# Nanobody mutations against a bacterial carboxymuconolactone decarboxylase-like domain-containing protein

Target sequence: MSDTQSTNLPPDLAAFGDSYAELFGEVPPLPKAKFEFSSEIDPEGLRLAEKFRAHAFYNKTFDTKTTQLMLFGMLLVMGVPAAKHHAIAARRAGATWQELHQVTELASAVVALGPFNNGSAILNELRHQERKHNQQSNK

Starting nanobody, numbered sequentially rather than by an antibody scheme: QVQLVESGGALVQPGGSLRLSCAASGFTVEYRNMRWYRQAPGKEREWVAGMAPFTGAPSYEDSVKGRFTISRDDARNTVYLQMNSLKPEDTAVYYCNVFVSGDYWGQGTQVTVSS

The two are predicted to dock like this:
């Protein structure tokens, strides 16, 4: 069935919607629902949100491949389904499987090392405090 | 109603320069991913350069980086491709392309680089 929501939008909102399909090969379910709902309820709010997204996603600092690999890693750490679409966008921009796997490894390491680092720091501080206390008690 | 009209193709010597234009109607170039492609005789159409929607962030195929510059004049609703240091392998028909719920192409403009 055709997507009648896209054909009824103001030209700028329609263009924002189309940019998802161009980047990901489709409009993902959450953005699609956002356009259907927010274009009616708060079109100006939608417009602001989409301008911010476009400013970040179509930035002049990194190419598309790099941007999508970074977004993939960030969303993996957040643990959200949107990560999949950014892997798709990275592939469409020429990212290799090895590059995507490397981003996965980095995200995994960041998540795994957090508790190790924090736990080690806590325990080191406690041990230091016990050593100071024991020295005081021996007097 | 979406239309793209390329112009500026010519015969030039190696090392020369050309500026191609893509005049657009039926949509706003600022809001769309505007692209240049080229097709040499007997070869498949290949992507050359693109200009991201909204921000206008440029991108280039490796063989043209540093020689070609894509730009946009939003007031004239027109996209340009400045081609410098032209080589015989740049000889092709150059096409402007946009996606507006589907791909649209111009008629193309011929660039020939020959001594």
């Amino acid at each position: 069935m055709s997507d009648t929501q896209s054909t009824n939008l103001p030209p700028d909102l329609a263009a924002f919607g189309d940019s998802y399909a161009e980047l990901f090969g489709e409009v993902p379910p959450l953005p699609k629902a956002k356009f259907e709902f927010s274009s009616e309820i708060d079109p100006e709010g939608l417009r602001l949100a989409e301008k911010f997204r476009a400013h970040a996603f179509y930035n002049k600092t990194f190419d598309t491949k790099t941007t999508q690999l970074m977004l993939f890693g960030m969303l993996l750490v957040m643990g959200v389904p949107a990560a999949k679409h950014h892997a798709i966008a990275a592939r469409r921009a020429g990212a290799t499987w090895q590059e995507l796997h490397q981003v996965t490894e980095l995200a995994s390491a960041v998540v795994a090392l957090g508790p190790f680092n924090n736990g080690s720091a806590i325990l080191n501080e406690l041990r230091h405090q016990e050593r100071k206390h024991n020295q005081q008690s021996n007097k | 109603q979406v239309q793209l009209v390329e112009s500026g193709g010519a015969l030039v010597q190696p090392g020369g320069s050309l500026r191609l234009s893509c005049a657009a109607s039926g949509f706003t170039v600022e809001y769309r991913n505007m692209r240049w492609y080229r097709q040499a005789p007997g070869k498949e159409r290949e992507w050359v350069a693109g200009m991201a929607p909204f921000t206008g962030a440029p991108s280039y195929e490796d063989s043209v980086k540093g020689r070609f510059t894509i730009s946009r004049d939003d007031a004239r609703n027109t996209v340009y491709l400045q081609m410098n240091s032209l080589k015989p392998e740049d000889t092709a028909v150059y096409y402007c392309n946009v996606f507006v719920s589907g791909d649209y192409w111009g008629q193309g403009t011929q660039v020939t680089v020959s001594s």

All structures and binding effects described here were inferred by computation, not observed in experiments.

## F54M and F99Y

In the starting nanobody, the first parent sequence, F54 in CDR2 lay against target A15, F16, A54 and Y58, and F99 in CDR3 against target E22. Replacing them with methionine and tyrosine lowered computed binding. The variant could not be placed reliably, and neither mutation could be singled out.

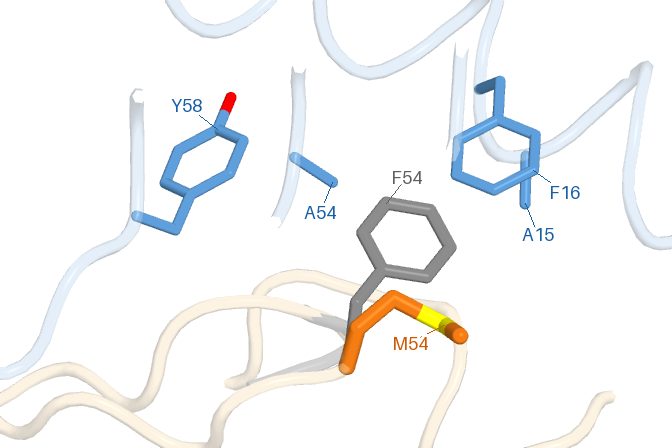
F54M near target A15, F16, A54 and Y58, with the old side chain gray, the new one orange and target residues blue. In every panel, a dashed line is a polar contact in that particular model; the description keeps to bonds found in a majority of the models.

## F99A

Alanine alone replaced the ring that met target E22. This variant ranked lower, with an uncertain binding position, suggesting that a methyl group covered too little of the target helix.

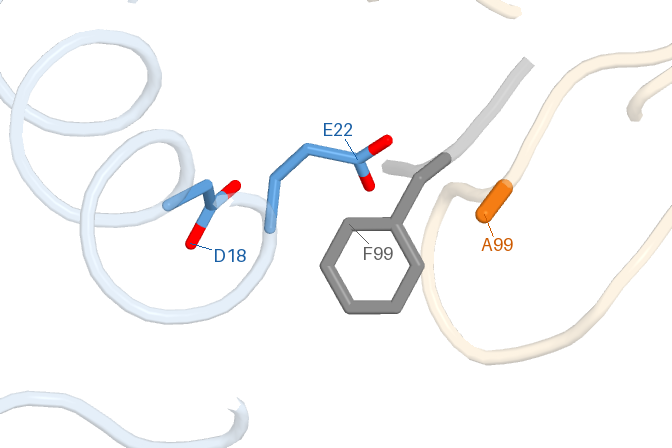
F99A with target D18 and E22.

## N33D, P53T and F99I

Nanobody N33 in CDR1 and F99 both touched target E22, while P53 in CDR2 rested on target Y58. Mutating all three sent computed binding sharply down and left no dependable pose. Aspartate beside a glutamate may have caused repulsion, although N33D was not tested alone.

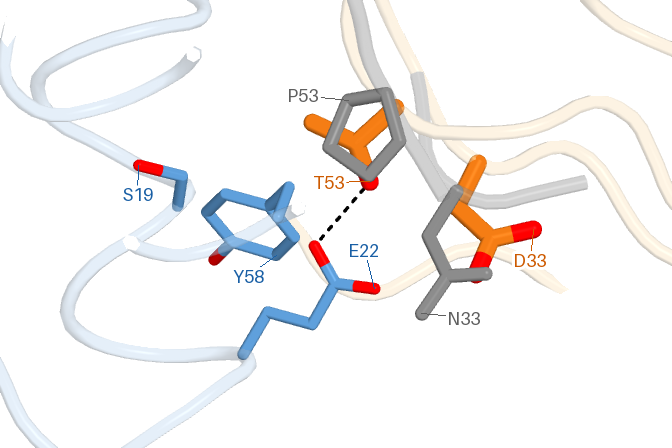
P53T and N33D with target S19, E22 and Y58.

## N33D, T55I and V100I

Here N33D accompanied mutations of T55 in CDR2, which hydrogen-bonded with target Y58 and K60, and V100 in CDR3, which had no stable contact. The variant ranked far lower and could not be positioned with confidence. Repulsion from target E22 was again plausible, as was the loss of threonine's hydroxyl.

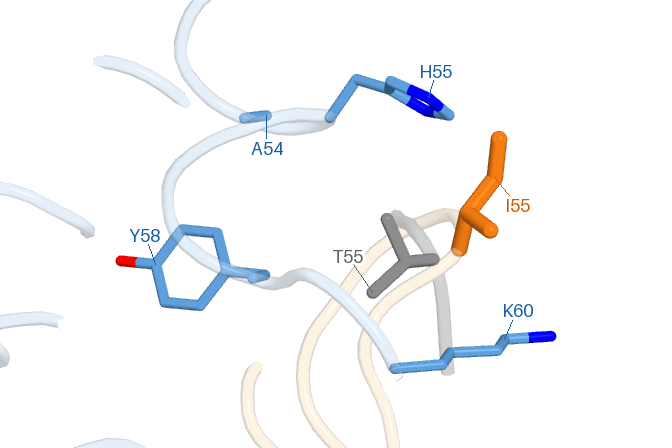
T55I overlaid on the parent pose, with target A54, H55, Y58 and K60.

## Y31Q, R35K and T55R

Nanobody Y31 in CDR1 covered target D12 and A15, R35 formed a salt bridge with target E22, and T55 lay against target Y58. With all three replaced, the variant was expected to be a stronger binder and became the parent sequence.

Q31 retained the A15 contact, and K35 preserved the salt bridge. R55 hydrogen-bonded to both the backbone and side chain of target H55 and touched target N59. Elsewhere, nanobody F99 reached target A21, S101 gained a hydrogen bond to target D18, and F54 exchanged target A15 for S19, while nanobody A52 left target Y58. Arginine's reach and hydrogen-bond donors may have helped, but the gain belonged to the set.

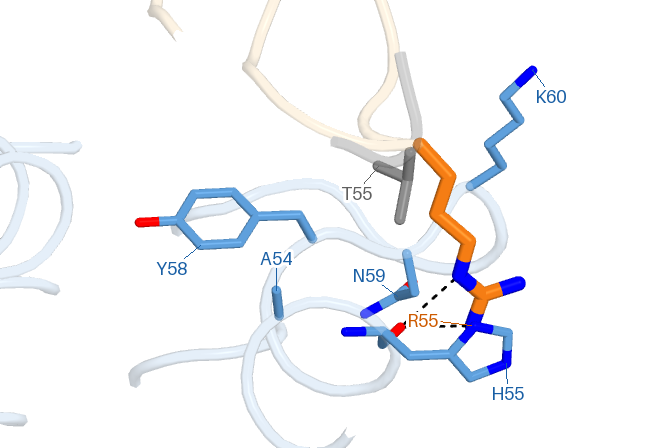
T55R with target A54, H55, Y58, N59 and K60.

## F54V

Valine replaced nanobody F54, which now contacted target F16, S19, A54 and Y58. Computed binding went down. V54 only grazed target A54, and although nanobody A52 regained target Y58, the smaller side chain probably gave up the ring's packing without an adequate substitute.

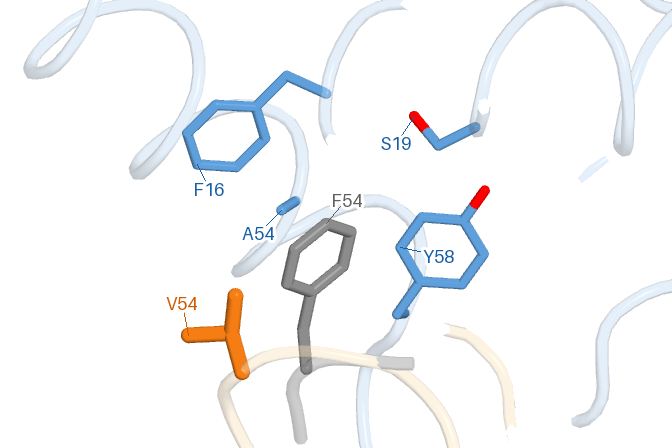
F54V with target F16, S19, A54 and Y58.

## A57L and S101L

Nanobody A57 in CDR2 brushed target N59 and K60, and S101 in CDR3 hydrogen-bonded to target D18. Leucine at both positions gave a much lower ranking. L57 packed against K60, but L101 made only faint contact with D18, and nanobody F99 lost target D18 and A21. A nonpolar side chain beside the aspartate may have loosened CDR3.

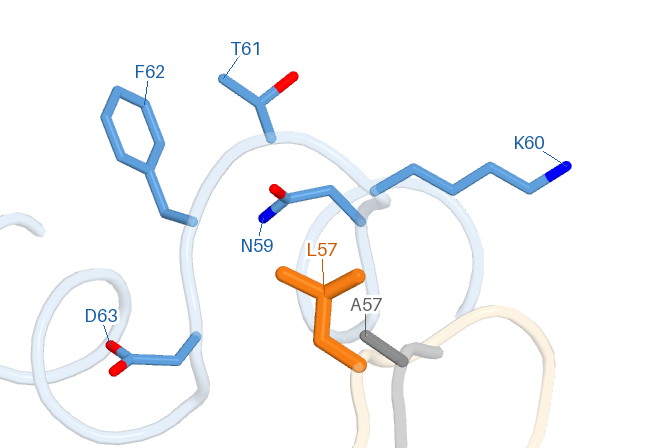
A57L with target N59, K60, T61, F62 and D63.

## R32I, F54L and G56N

These mutations affected R32 in CDR1, salt-bridged to target D18; F54, packed around target F16 and Y58; and G56 in CDR2, joined to target Y58 by a backbone hydrogen bond. The variant was predicted to bind far more weakly, and its pose was unresolved. Isoleucine could not preserve the salt bridge, though losing the ring or glycine's flexibility could also have mattered.

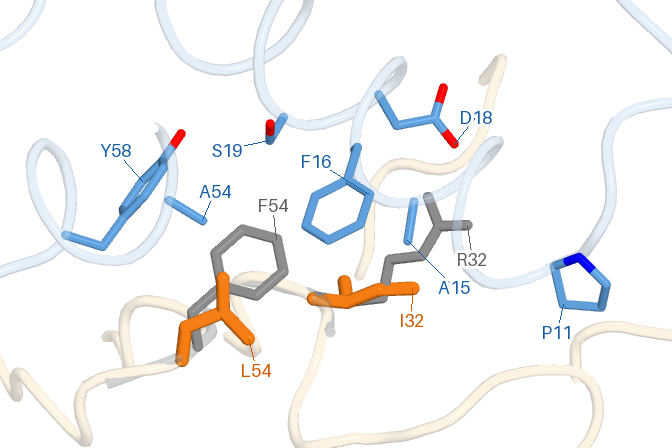
F54L and R32I overlaid on the parent pose, with target P11, A15, F16, D18, S19, A54 and Y58.

## P53V and V100T

Nanobody P53 rested on target Y58, whereas V100 scarcely reached target D18. Changing them to valine and threonine lowered computed binding steeply. No reliable placement emerged, and these few contacts did not explain so large a loss.

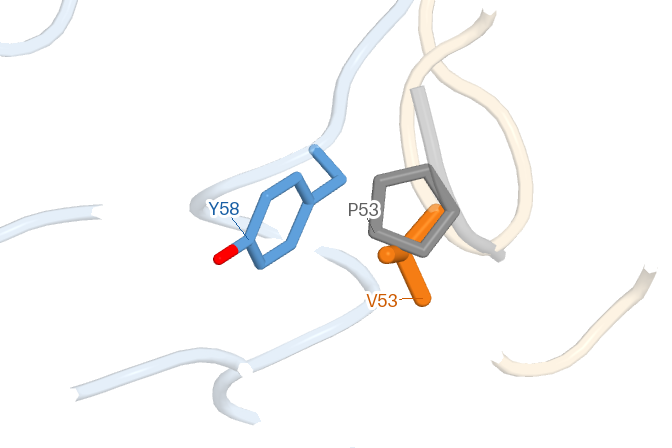
P53V overlaid on the parent pose, with target Y58.

## P53M and F54D

Nanobody P53 and F54 shared target Y58, with F54 also covering target F16, S19 and A54. The methionine and aspartate variant ranked higher and became the parent sequence.

M53 packed against F16, S19 and Y58, taking over much of the ring's former surface, while D54 formed a salt bridge with target K51. Nanobody A52 regained target Y58, and Q31 lost target A15. The pair apparently divided the work between nonpolar packing and charge pairing, which could explain why removing the ring was tolerated here but not in F54V. Neither mutation was tested separately.

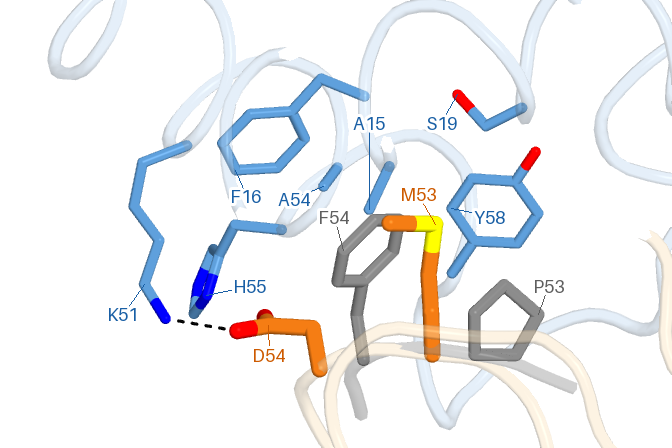
F54D and P53M with target A15, F16, S19, K51, A54, H55 and Y58.

## R32L and V100N

Leucine replaced R32, which lay along target A15 and paired with D18, and asparagine replaced V100, at the fringe of that same aspartate. A much weaker binder was expected, and no credible pose was found. As with R32I, losing the salt bridge was a likely contributor, though a second mutation clouded the comparison.

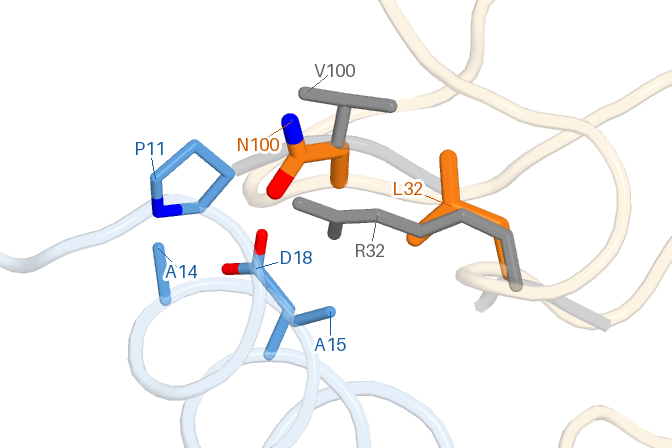
R32L and V100N overlaid on the parent pose, with target P11, A14, A15 and D18.

## N33H

Histidine replaced nanobody N33, which by now both touched and hydrogen-bonded to target E22. Computed binding went up, and this variant became the parent sequence. H33 lacked the hydrogen bond but packed against both E22 and target Y58, so spanning the two with a ring seemed to be worth more.

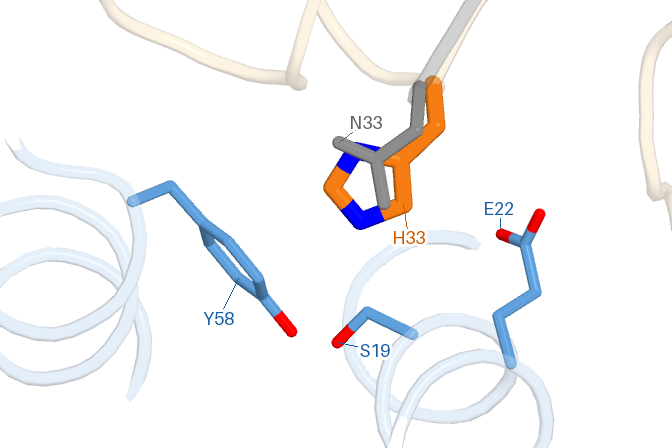
N33H with target S19, E22 and Y58.

## R55K

Nanobody R55 contacted target H55, N59 and K60. Lysine, carrying the same charge, ranked lower. It hydrogen-bonded to H55 and K60 but no longer touched N59, suggesting that arginine's broad, flat tip contributed more than charge alone.

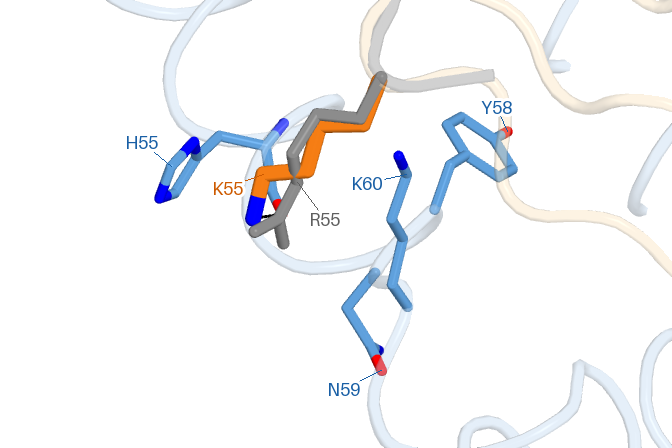
R55K with target H55, Y58, N59 and K60.

## S101D

Aspartate replaced nanobody S101, whose backbone and side chain both hydrogen-bonded to target D18. Computed binding fell a long way. Both bonds disappeared and only a marginal contact remained, consistent with repulsion between two carboxylates.

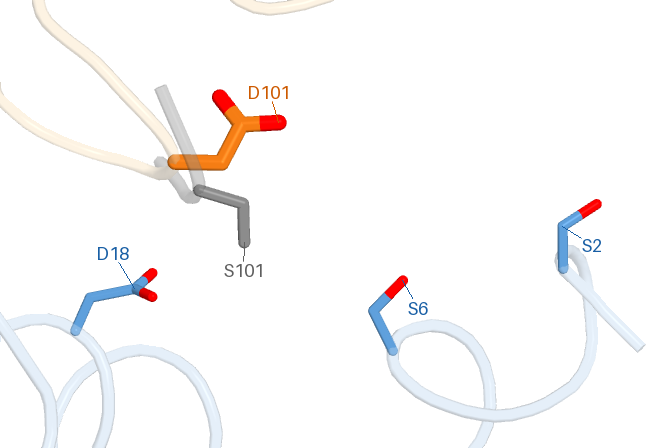
S101D with target S2, S6 and D18.

## H33L, F99K and S101Y

Nanobody H33 spanned target E22 and Y58, F99 covered target D18, A21 and E22, and S101 bonded to D18. The triple variant ranked far below the parent sequence and had no trustworthy pose. Removing two rings and a small hydrogen-bond donor together may have stripped too much support from the helix.

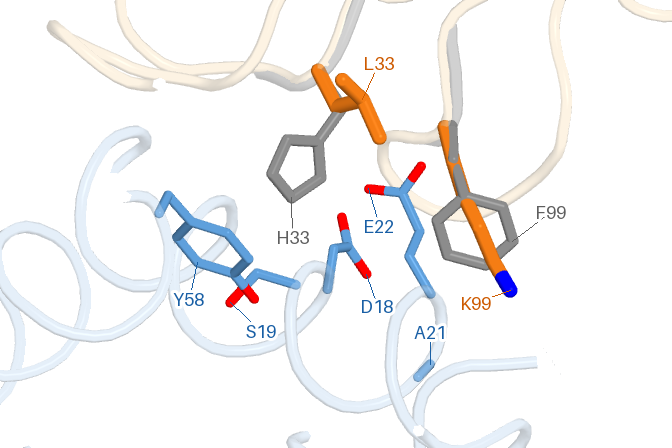
F99K and H33L overlaid on the parent pose, with target D18, S19, A21, E22 and Y58.

## F99H

Histidine alone replaced the phenyl ring lying across target D18, A21 and E22. The variant was expected to bind much more weakly, and its position was uncertain. Together with F99A, this suggested a need for a large nonpolar face against alanine and the carbon portions of the acidic side chains.

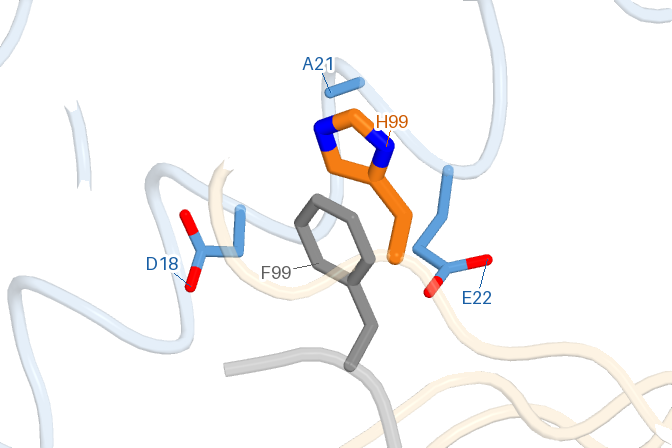
F99H with target D18, A21 and E22.

## R55N, V100A and S101K

Nanobody R55 engaged target H55, N59 and K60, while V100 skimmed target D18 and S101 hydrogen-bonded to it. Computed binding went down when all three were mutated. N55 bonded only to the backbone of target Y58, and A100 remained peripheral. K101 formed a salt bridge with D18, and nanobody M53 gained target A15, but these apparently did not offset the contacts lost with arginine and serine.

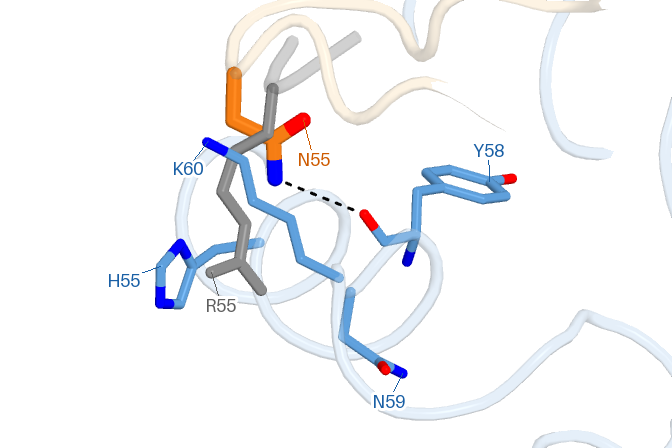
R55N with target H55, Y58, N59 and K60.

## The final design and the target's preferences

The best design was the N33H variant, which also carried Y31Q, R35K, P53M, F54D and T55R. It ranked far higher than the starting nanobody, and its interface was predicted with moderate confidence.

Final sequence: QVQLVESGGALVQPGGSLRLSCAASGFTVEQRHMKWYRQAPGKEREWVAGMAMDRGAPSYEDSVKGRFTISRDDARNTVYLQMNSLKPEDTAVYYCNVFVSGDYWGQGTQVTVSS

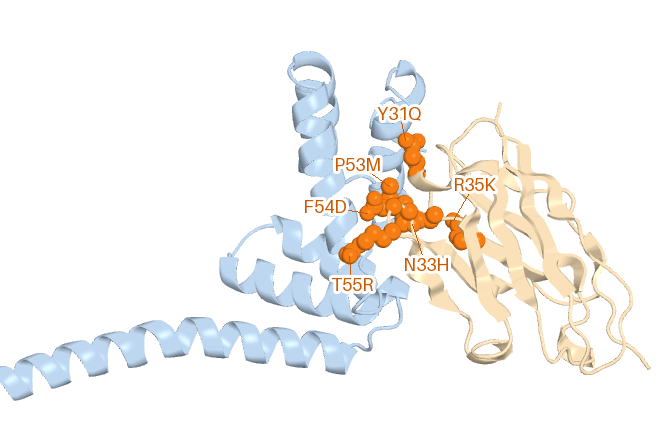
The final complex, with the target pale blue, the nanobody pale orange and side chains that differ from the start as orange spheres.

Along the target's acidic helix, the predictions favored positive charges at nanobody positions 32 and 35, paired with target D18 and E22. They also favored a small hydrogen-bond donor, serine, at 101, phenylalanine at 99 across target D18, A21 and E22, and histidine at 33 between target E22 and Y58.

In CDR2, they favored a long nonpolar methionine at 53 against target F16, S19 and Y58, combined with aspartate at 54 facing target K51. Arginine was preferred at 55, reaching target H55, N59 and K60.

The predictions disfavored acid at 101, smaller or more polar replacements for F99, lysine at 55, and shrinking F54 with nothing to take over its packing. On the weaker evidence of combined mutations, they also argued against acid at 33, nonpolar residues at 32, and threonine or valine at 53.